Mutating an antibody Fv against thioredoxin

The target was thioredoxin: MKRVRNPVIKKPVEITENTFNDFITRKKYAIIDCWAAWCMPCRIIAPSIEKIAEEYGDKVAVGKLDVDKNRGIASKFGIMSIPTVLFFRDGHLVDNIIGAVPKHVLEEKLKQVMG

The starting Fv, numbered sequentially along each chain, was: VH: QVQLQQSGPELVRPGVSVKISCKGSGYNFEYYAMHWVKQSHAKSLEWIGVFFIGVDVANYNQKFKGRATMTVDKSSSTAYMELARLTSEDSAIYYCARSDGINMFDMKLDYWGQGTSVTVSS VL: DIVLTQSPASLAVSLGQRATISCRASESLSKLGRNFLNWFQQKPGQPPKLLISAASKLESGVPARFIGSGSGTDFSLNIHPVEEDDTAMYFCQQNLSDTFTFGGGTKLEIK

Predicted starting complex, target first:
Amino acid sequence: MKRVRNPVIKKPVEITENTFNDFITRKKYAIIDCWAAWCMPCRIIAPSIEKIAEEYGDKVAVGKLDVDKNRGIASKFGIMSIPTVLFFRDGHLVDNIIGAVPKHVLEEKLKQVMG
Amino acid sequence: QVQLQQSGPELVRPGVSVKISCKGSGYNFEYYAMHWVKQSHAKSLEWIGVFFIGVDVANYNQKFKGRATMTVDKSSSTAYMELARLTSEDSAIYYCARSDGINMFDMKLDYWGQGTSVTVSS
Amino acid sequence: DIVLTQSPASLAVSLGQRATISCRASESLSKLGRNFLNWFQQKPGQPPKLLISAASKLESGVPARFIGSGSGTDFSLNIHPVEEDDTAMYFCQQNLSDTFTFGGGTKLEIK
Repeated sequence: MKRVRNPVIKKPVEITENTFNDFITRKKYAIIDCWAAWCMPCRIIAPSIEKIAEEYGDKVAVGKLDVDKNRGIASKFGIMSIPTVLFFRDGHLVDNIIGAVPKHVLEEKLKQVMG
Repeated sequence: QVQLQQSGPELVRPGVSVKISCKGSGYNFEYYAMHWVKQSHAKSLEWIGVFFIGVDVANYNQKFKGRATMTVDKSSSTAYMELARLTSEDSAIYYCARSDGINMFDMKLDYWGQGTSVTVSS
Repeated sequence: DIVLTQSPASLAVSLGQRATISCRASESLSKLGRNFLNWFQQKPGQPPKLLISAASKLESGVPARFIGSGSGTDFSLNIHPVEEDDTAMYFCQQNLSDTFTFGGGTKLEIK
């Protein structure tokens, strides 16, 4: 068979200024990985964000936002360093994590936000 | 007080490996990254790579990938760099240097070890 | 890899005068309004010492007579007034790309 069967895997969604508001309101919870293509520490946490999307994607909207290409949103949320992971509940920012941290730290914060 | 203390000089034959240590003290070792830098002929500086200690991930300069191996022992706050299949061109001073490894805007090499001289002779 | 070209390779300056060291990058080091270019001083027998980060930010304990400037691909380090203690090698270094690179160095001597 030439085609690999695509497993049911949820992946982080690329977010832009035009899709941002719809993204954060599609589900009760959302997380957004704020990154830039030239950012080495941002790439270090990318696999953890992908695993979180696989594990929580039914309940949590998981996205990534290139701050170099979306400066208006970066300014609105005061993104002063990267990587930064933003946590939303009911369309409102409720917490963040700054820096390249292990998956379990991201996961612990997500669980706290979900209550 | 931040200090990076490296292992002593190495005199080795071509074709073998050398493993250099770098012990960090005076700061929270796991919140930082450890870099390794080669200095040939007292002037030329080449970056070997970085180890992000808190997340246990290495990023190597392609020039050294496959020959250099960076590891860390968190319990002793010690970083290691092993260089394999040495030739005379590997004779140099090797430095460890730390940076903030979790934030792109603070990845500056602010403290350096004293250097480890490696001499490869036949 | 991002190539950093320093000039001059060596420089002799009278005590009290101005030393200017140039660093040119093969591509822009400016992202999000920040410059990923650093300057190091290295005296004989010592490791490099970070003087300036982000092109112009003076590191703690470094005298104010060291002034970094520039953006994009063109950067400079000015030392004014030059003192005898400034005899050293000076390196620029970029920390933007996945592979950090250094300039070839500039030897400063006080004549």

All structures and binding effects were predictions from computer-modelled interfaces, not measurements.

With VH p.Val55Gly / VL p.Leu32Trp, predicted binding worsened greatly, and the starting design was kept. VH Val55, in CDR-H2, had rested on target Ile44, Val101 and Pro102, and VL Leu32, in CDR-L1, on target Trp38, Val67, Asp68 and Arg71. The mutant could not be placed reliably, so lost hydrophobic contact from glycine and crowding from tryptophan were only possibilities.

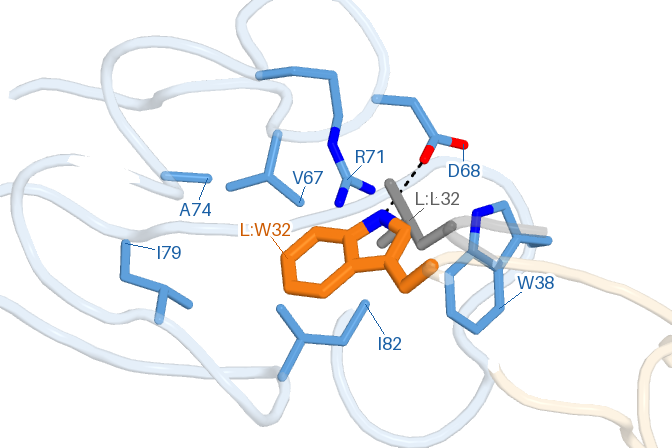
VL p.Leu32Trp is shown near target Trp38, Val67 and Asp68, with the old side chain gray, the new one orange and the target's residues blue. Only one of the repeated predictions is pictured each time, with dashes for its possible hydrogen bonds; a bond that most other predictions lack is treated as absent in the text.

Computationally, the mutant carrying VH p.Val55Pro/p.Asn59Asp/p.Gly101Tyr / VL p.Asp98Tyr bound far less favorably than the starting design. VH Tyr101 reached target Ile44, but VH Pro55 lost target Val101 and Pro102, and VH Asp59 left target Met40. In CDR-L3, VL Tyr98 touched Met40 but traded a salt bridge with target Arg43 for a hydrogen bond. The gains apparently did not offset the losses.

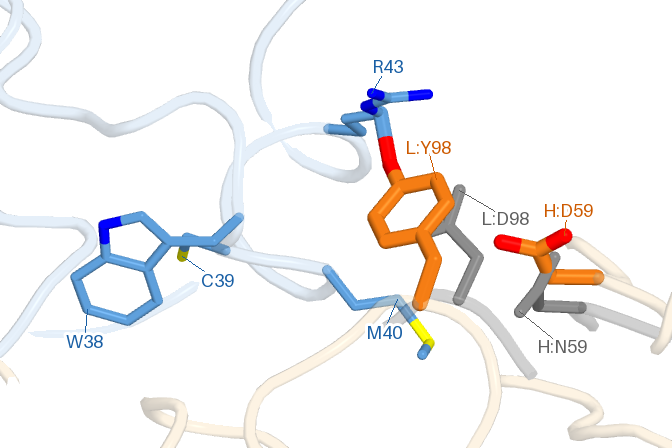
VL p.Asp98Tyr and VH p.Asn59Asp are shown with target Met40 and Arg43.

With VH p.Val50Ala/p.Gly54Asp/p.Asn103Phe/p.Phe105Tyr in place, the Fv was predicted to fall far short of the starting design. In CDR-H3, VH Phe105 had lain against target Trp38, Met80 and Ser81, while the other replaced residues had only grazed the target. No dependable binding arrangement emerged to explain the decline.

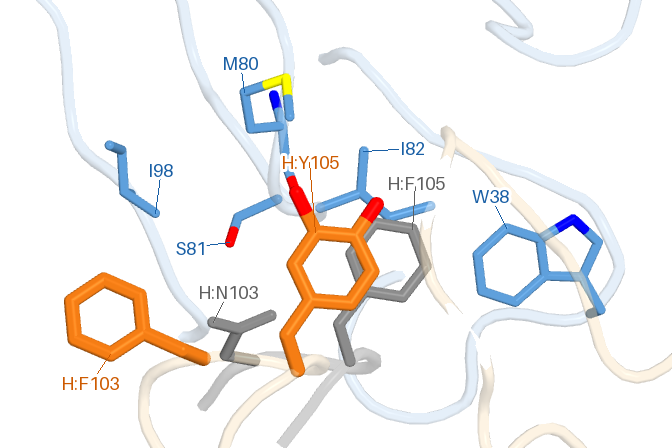
VH p.Phe105Tyr/p.Asn103Phe is shown with target Trp38, Met80, Ser81 and Ile98.

Predicted binding with VH p.Asn103Thr/p.Asp110Ala / VL p.Ser97Lys improved, making this mutant the best design so far. VH Thr103 settled against target Ser81 and Ile98, where asparagine had made little contact; its methyl group plausibly suited the isoleucine. Neither VH Ala110 nor VL Lys97 touched the target consistently, although indirect contributions remained possible.

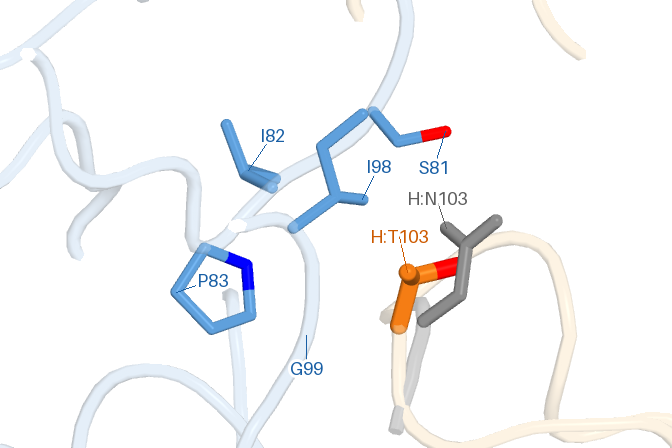
VH p.Asn103Thr is shown with target Ser81, Ile82 and Ile98.

In the calculations, the mutant carrying VH p.Phe105Gln / VL p.Leu32Met compared unfavorably with the best design so far and was dropped. VH Gln105 gave up packing on target Met80 but hydrogen-bonded to the target Ile82 backbone. VL Met32 exchanged target Arg71 for Val67, Ile79 and Ile82, while VH Met107 lost target Pro41. These mixed changes offered no clear explanation.

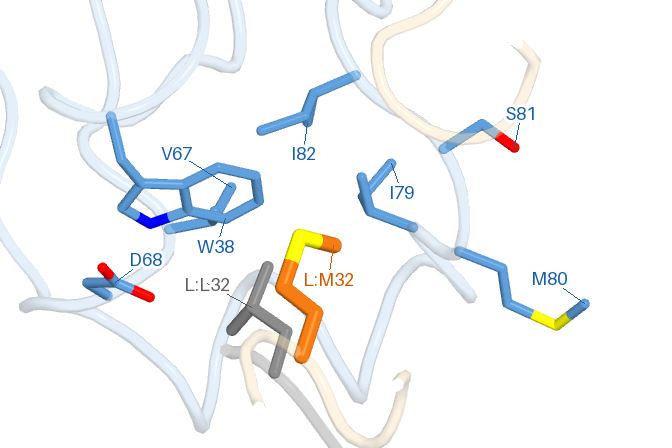
VL p.Leu32Met is shown with target Trp38, Val67, Ile79 and Ile82.

With VH p.Val55Leu/p.Ile102Leu/p.Met104Gln / VL p.Leu32Met, the Fv was predicted to outperform the best design so far, and all four mutations were kept. VH Gln104 preserved methionine's packing on target Trp38, Cys39 and Pro41 and its main-chain hydrogen bond to target Ile82, while its amide added a bond to the target Met40 backbone. VH Leu102 retained a main-chain bond to target Ala100, and VH Leu55 lay on target Val101 and Pro102. Flexible VL Met32 reached hydrophobic target Val67 and Ile82, and VL Lys97 formed a main-chain bond with Trp38. The added hydrogen bonds may have helped, but no mutation was isolated.

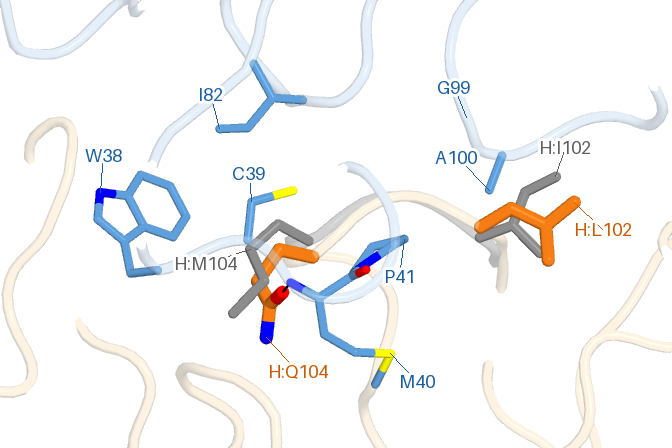
VH p.Met104Gln/p.Ile102Leu is shown with target Trp38, Met40, Ile82 and Ala100.

Modelled binding with VH p.Leu55Ile/p.Thr103Ile worsened sharply relative to the best design so far. VH Ile55 added target Ile44 and Ala100, and VH Ile103 kept threonine's partners. However, VH Phe105 left target Ser81, and VL Lys97 lost its bond to target Trp38. The isoleucines may have displaced neighboring loops, cancelling any benefit of extra packing.

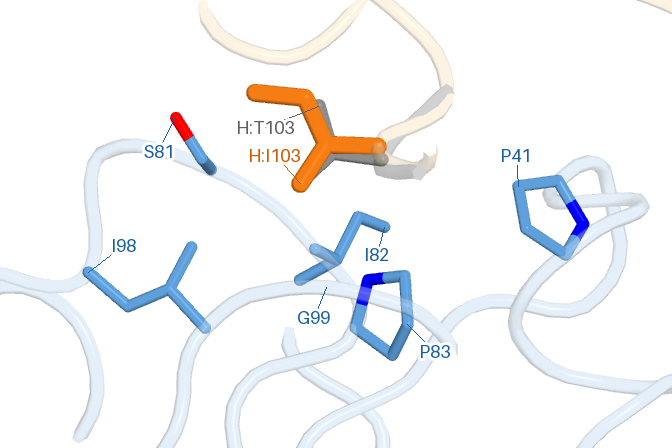
VH p.Thr103Ile is shown with target Ser81, Ile82 and Ile98.

Computationally, the mutant carrying VH p.Asn59Gln/p.Gln104Val/p.Phe105Ser bound much less favorably than the best design so far. VH Gln59 lacked asparagine's hydrogen bond to target Arg43, VH Val104 had no amide for the target Met40 backbone, and small VH Ser105 scarcely reached target Ser81. VL Lys97 also left target Trp38. Both polar bonding and surface coverage appeared to suffer.

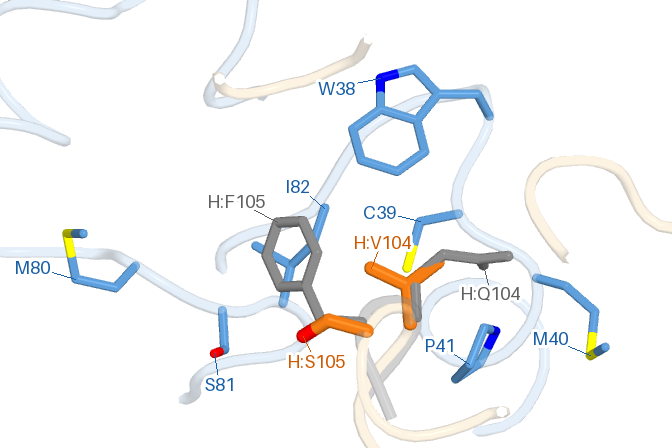
VH p.Gln104Val/p.Phe105Ser is shown with target Met40, Met80 and Ser81.

With VH p.Phe52Leu/p.Gln104Leu in place, the Fv was predicted to trail the best design so far by a wide margin. The VH Phe52 ring had spanned target Met40, Pro41, Ile44 and Ala100, whereas leucine reached only Ile44. VH Leu104 packed like glutamine but could not hydrogen-bond to the Met40 backbone. Either loss could have mattered.

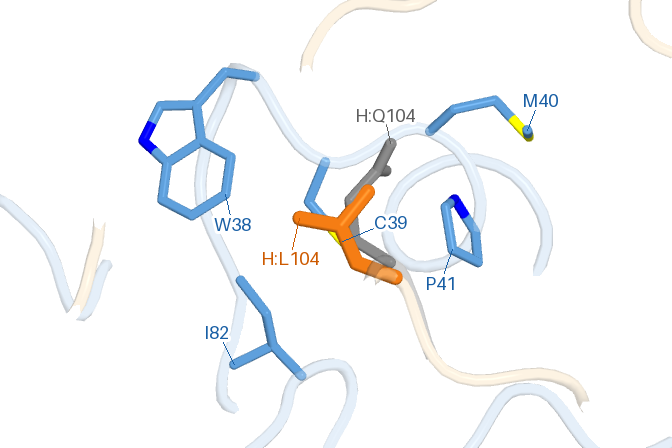
VH p.Gln104Leu is shown with target Trp38, Cys39, Met40 and Pro41.

Predicted binding with VH p.Phe105Gln / VL p.Lys31Arg improved on the best design so far, and both mutations were carried forward. VH Gln105 replaced ring packing on target Met80 with hydrogen bonds to the backbones of target Met80 and Ile82. VL Arg31, like lysine, lay against target Trp38. Because glutamine had earlier appeared in a poorer mutant without the Met80 bond, its value probably depended on its surroundings, or the arginine supplied the gain.

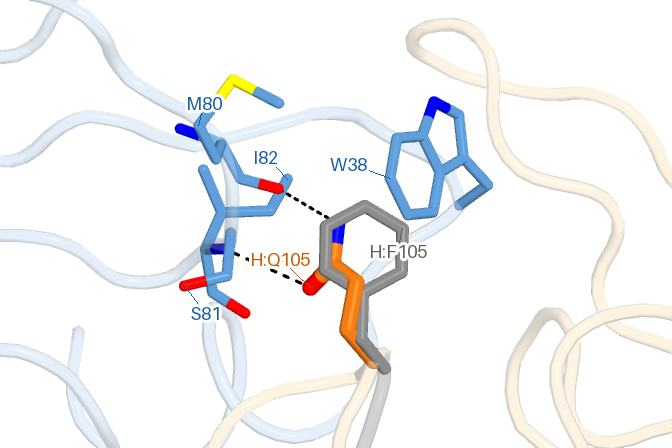
VH p.Phe105Gln is shown with target Met80, Ser81 and Ile82.

In the model, the mutant carrying VH p.Thr103Asn/p.Gln104Met/p.Met107Leu bound less favorably than the best design so far. VH Leu107 gained target Met40 and Pro41, but VH Asn103 lost target Ile82, VH Met104 lacked the bond to the Met40 backbone, and VL Lys97 left target Trp38. The new packing evidently did not compensate.

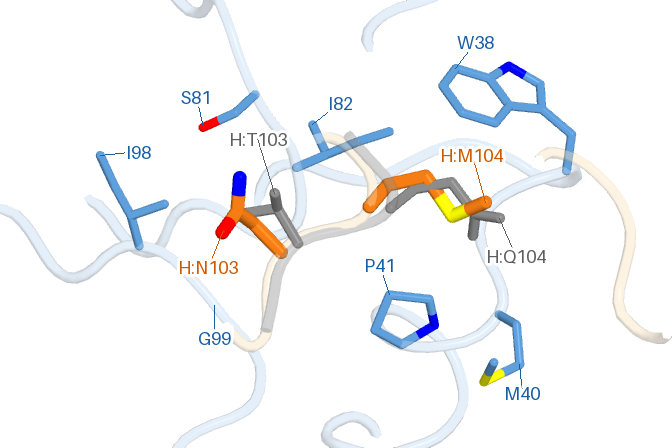
VH p.Gln104Met/p.Thr103Asn is shown with target Trp38, Met40 and Ile82.

With VH p.Leu55Ile/p.Leu102His / VL p.Arg31Asp/p.Phe36Tyr, the Fv was predicted to underperform the best design so far substantially. VH Ile55 exchanged target Ile45 for Ala100, VH His102 added a hydrogen bond to the Ala100 backbone, and VL Tyr36 stayed on target Trp38. VL Asp31 hydrogen-bonded to Trp38 but sat near target Asp68, probably causing repulsion. VH Gln105 also lost its bond to target Met80.

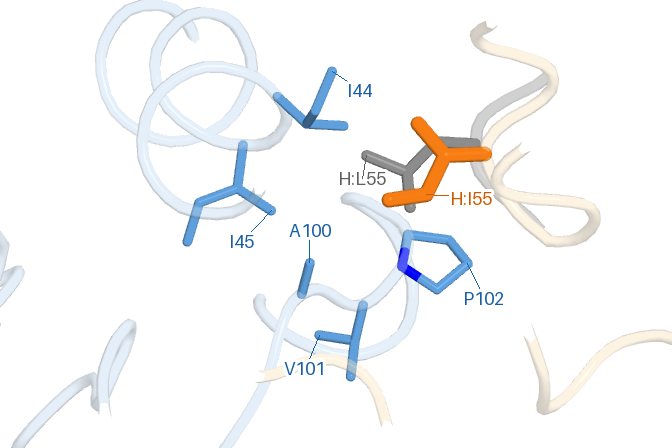
VH p.Leu55Ile is shown with target Ile44, Ile45, Ala100, Val101 and Pro102.

Computed binding with VH p.Thr103Ser / VL p.Leu96Phe held roughly level, and the best design so far was retained. Without threonine's methyl group, VH Ser103 only brushed the target, while VL Phe96 took over leucine's contact with target Trp38. VH Leu55 left target Ile44 and Ile45, but VH Glu30 and Tyr31 reached target His104, perhaps balancing the losses.

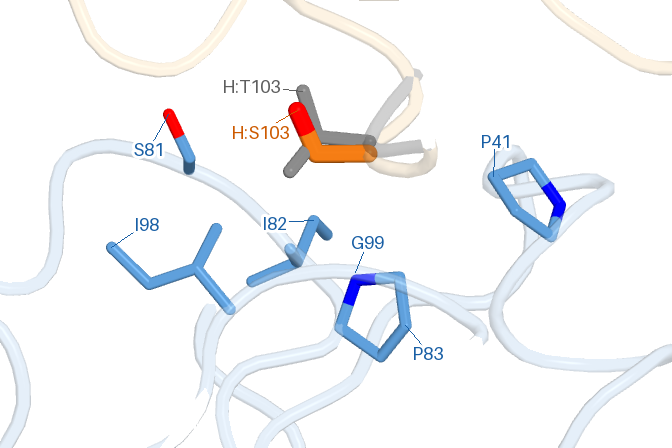
VH p.Thr103Ser is shown with target Ser81, Ile82 and Ile98.

Computationally, the mutant carrying VH p.Thr103Asn/p.Gln104Met/p.Met107Leu / VL p.Asn95Gln compared unfavorably with the best design so far. VL position 95 made no lasting contact before or after. VH Asn103 again lost target Ile82, and VH Met104 the bond to target Met40. VL Lys97 kept its contacts this time, suggesting that their loss alone had not caused the earlier decline with these VH mutations.

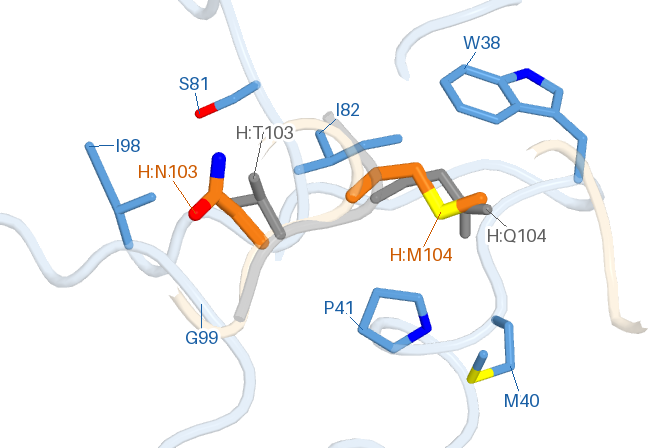
VH p.Gln104Met/p.Thr103Asn is shown with target Met40, Pro41, Ser81 and Ile82.

The best design overall carried VH p.Val55Leu/p.Ile102Leu/p.Asn103Thr/p.Met104Gln/p.Phe105Gln/p.Asp110Ala / VL p.Lys31Arg/p.Leu32Met/p.Ser97Lys. It had a confidently modelled interface and was predicted to bind far better than the starting design.

Its sequence was: VH: QVQLQQSGPELVRPGVSVKISCKGSGYNFEYYAMHWVKQSHAKSLEWIGVFFIGLDVANYNQKFKGRATMTVDKSSSTAYMELARLTSEDSAIYYCARSDGLTQQDMKLAYWGQGTSVTVSS VL: DIVLTQSPASLAVSLGQRATISCRASESLSRMGRNFLNWFQQKPGQPPKLLISAASKLESGVPARFIGSGSGTDFSLNIHPVEEDDTAMYFCQQNLKDTFTFGGGTKLEIK

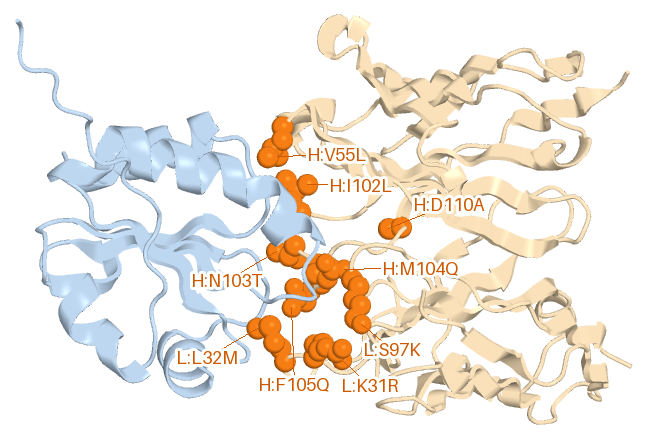
The final complex is shown with the target pale blue, the binder pale orange and the mutated side chains as orange spheres.

The predictions favored a CDR-H3 that hydrogen-bonded to the target's backbone: VH Leu102 to Ala100, VH Gln104 to Met40 and Ile82, and VH Gln105 to Met80 and Ile82, with a small threonine or serine at VH position 103. Around it, they favored aromatic VH Phe52 and aliphatic VH Leu55 on the hydrophobic surface formed by target Met40, Pro41, Ile44 and Val101. VL Arg31, Met32, Phe36, Leu96 and Lys97 surrounded target Trp38, while VH Asn59 and acidic VL Asp98 engaged target Arg43.

Although mutations were never tested singly, the predictions argued against shrinking VH Phe52, putting glycine, proline or isoleucine at VH position 55, placing large hydrophobic residues at VH position 103, removing the VH Gln104 amide, or bringing an acidic residue near target Asp68.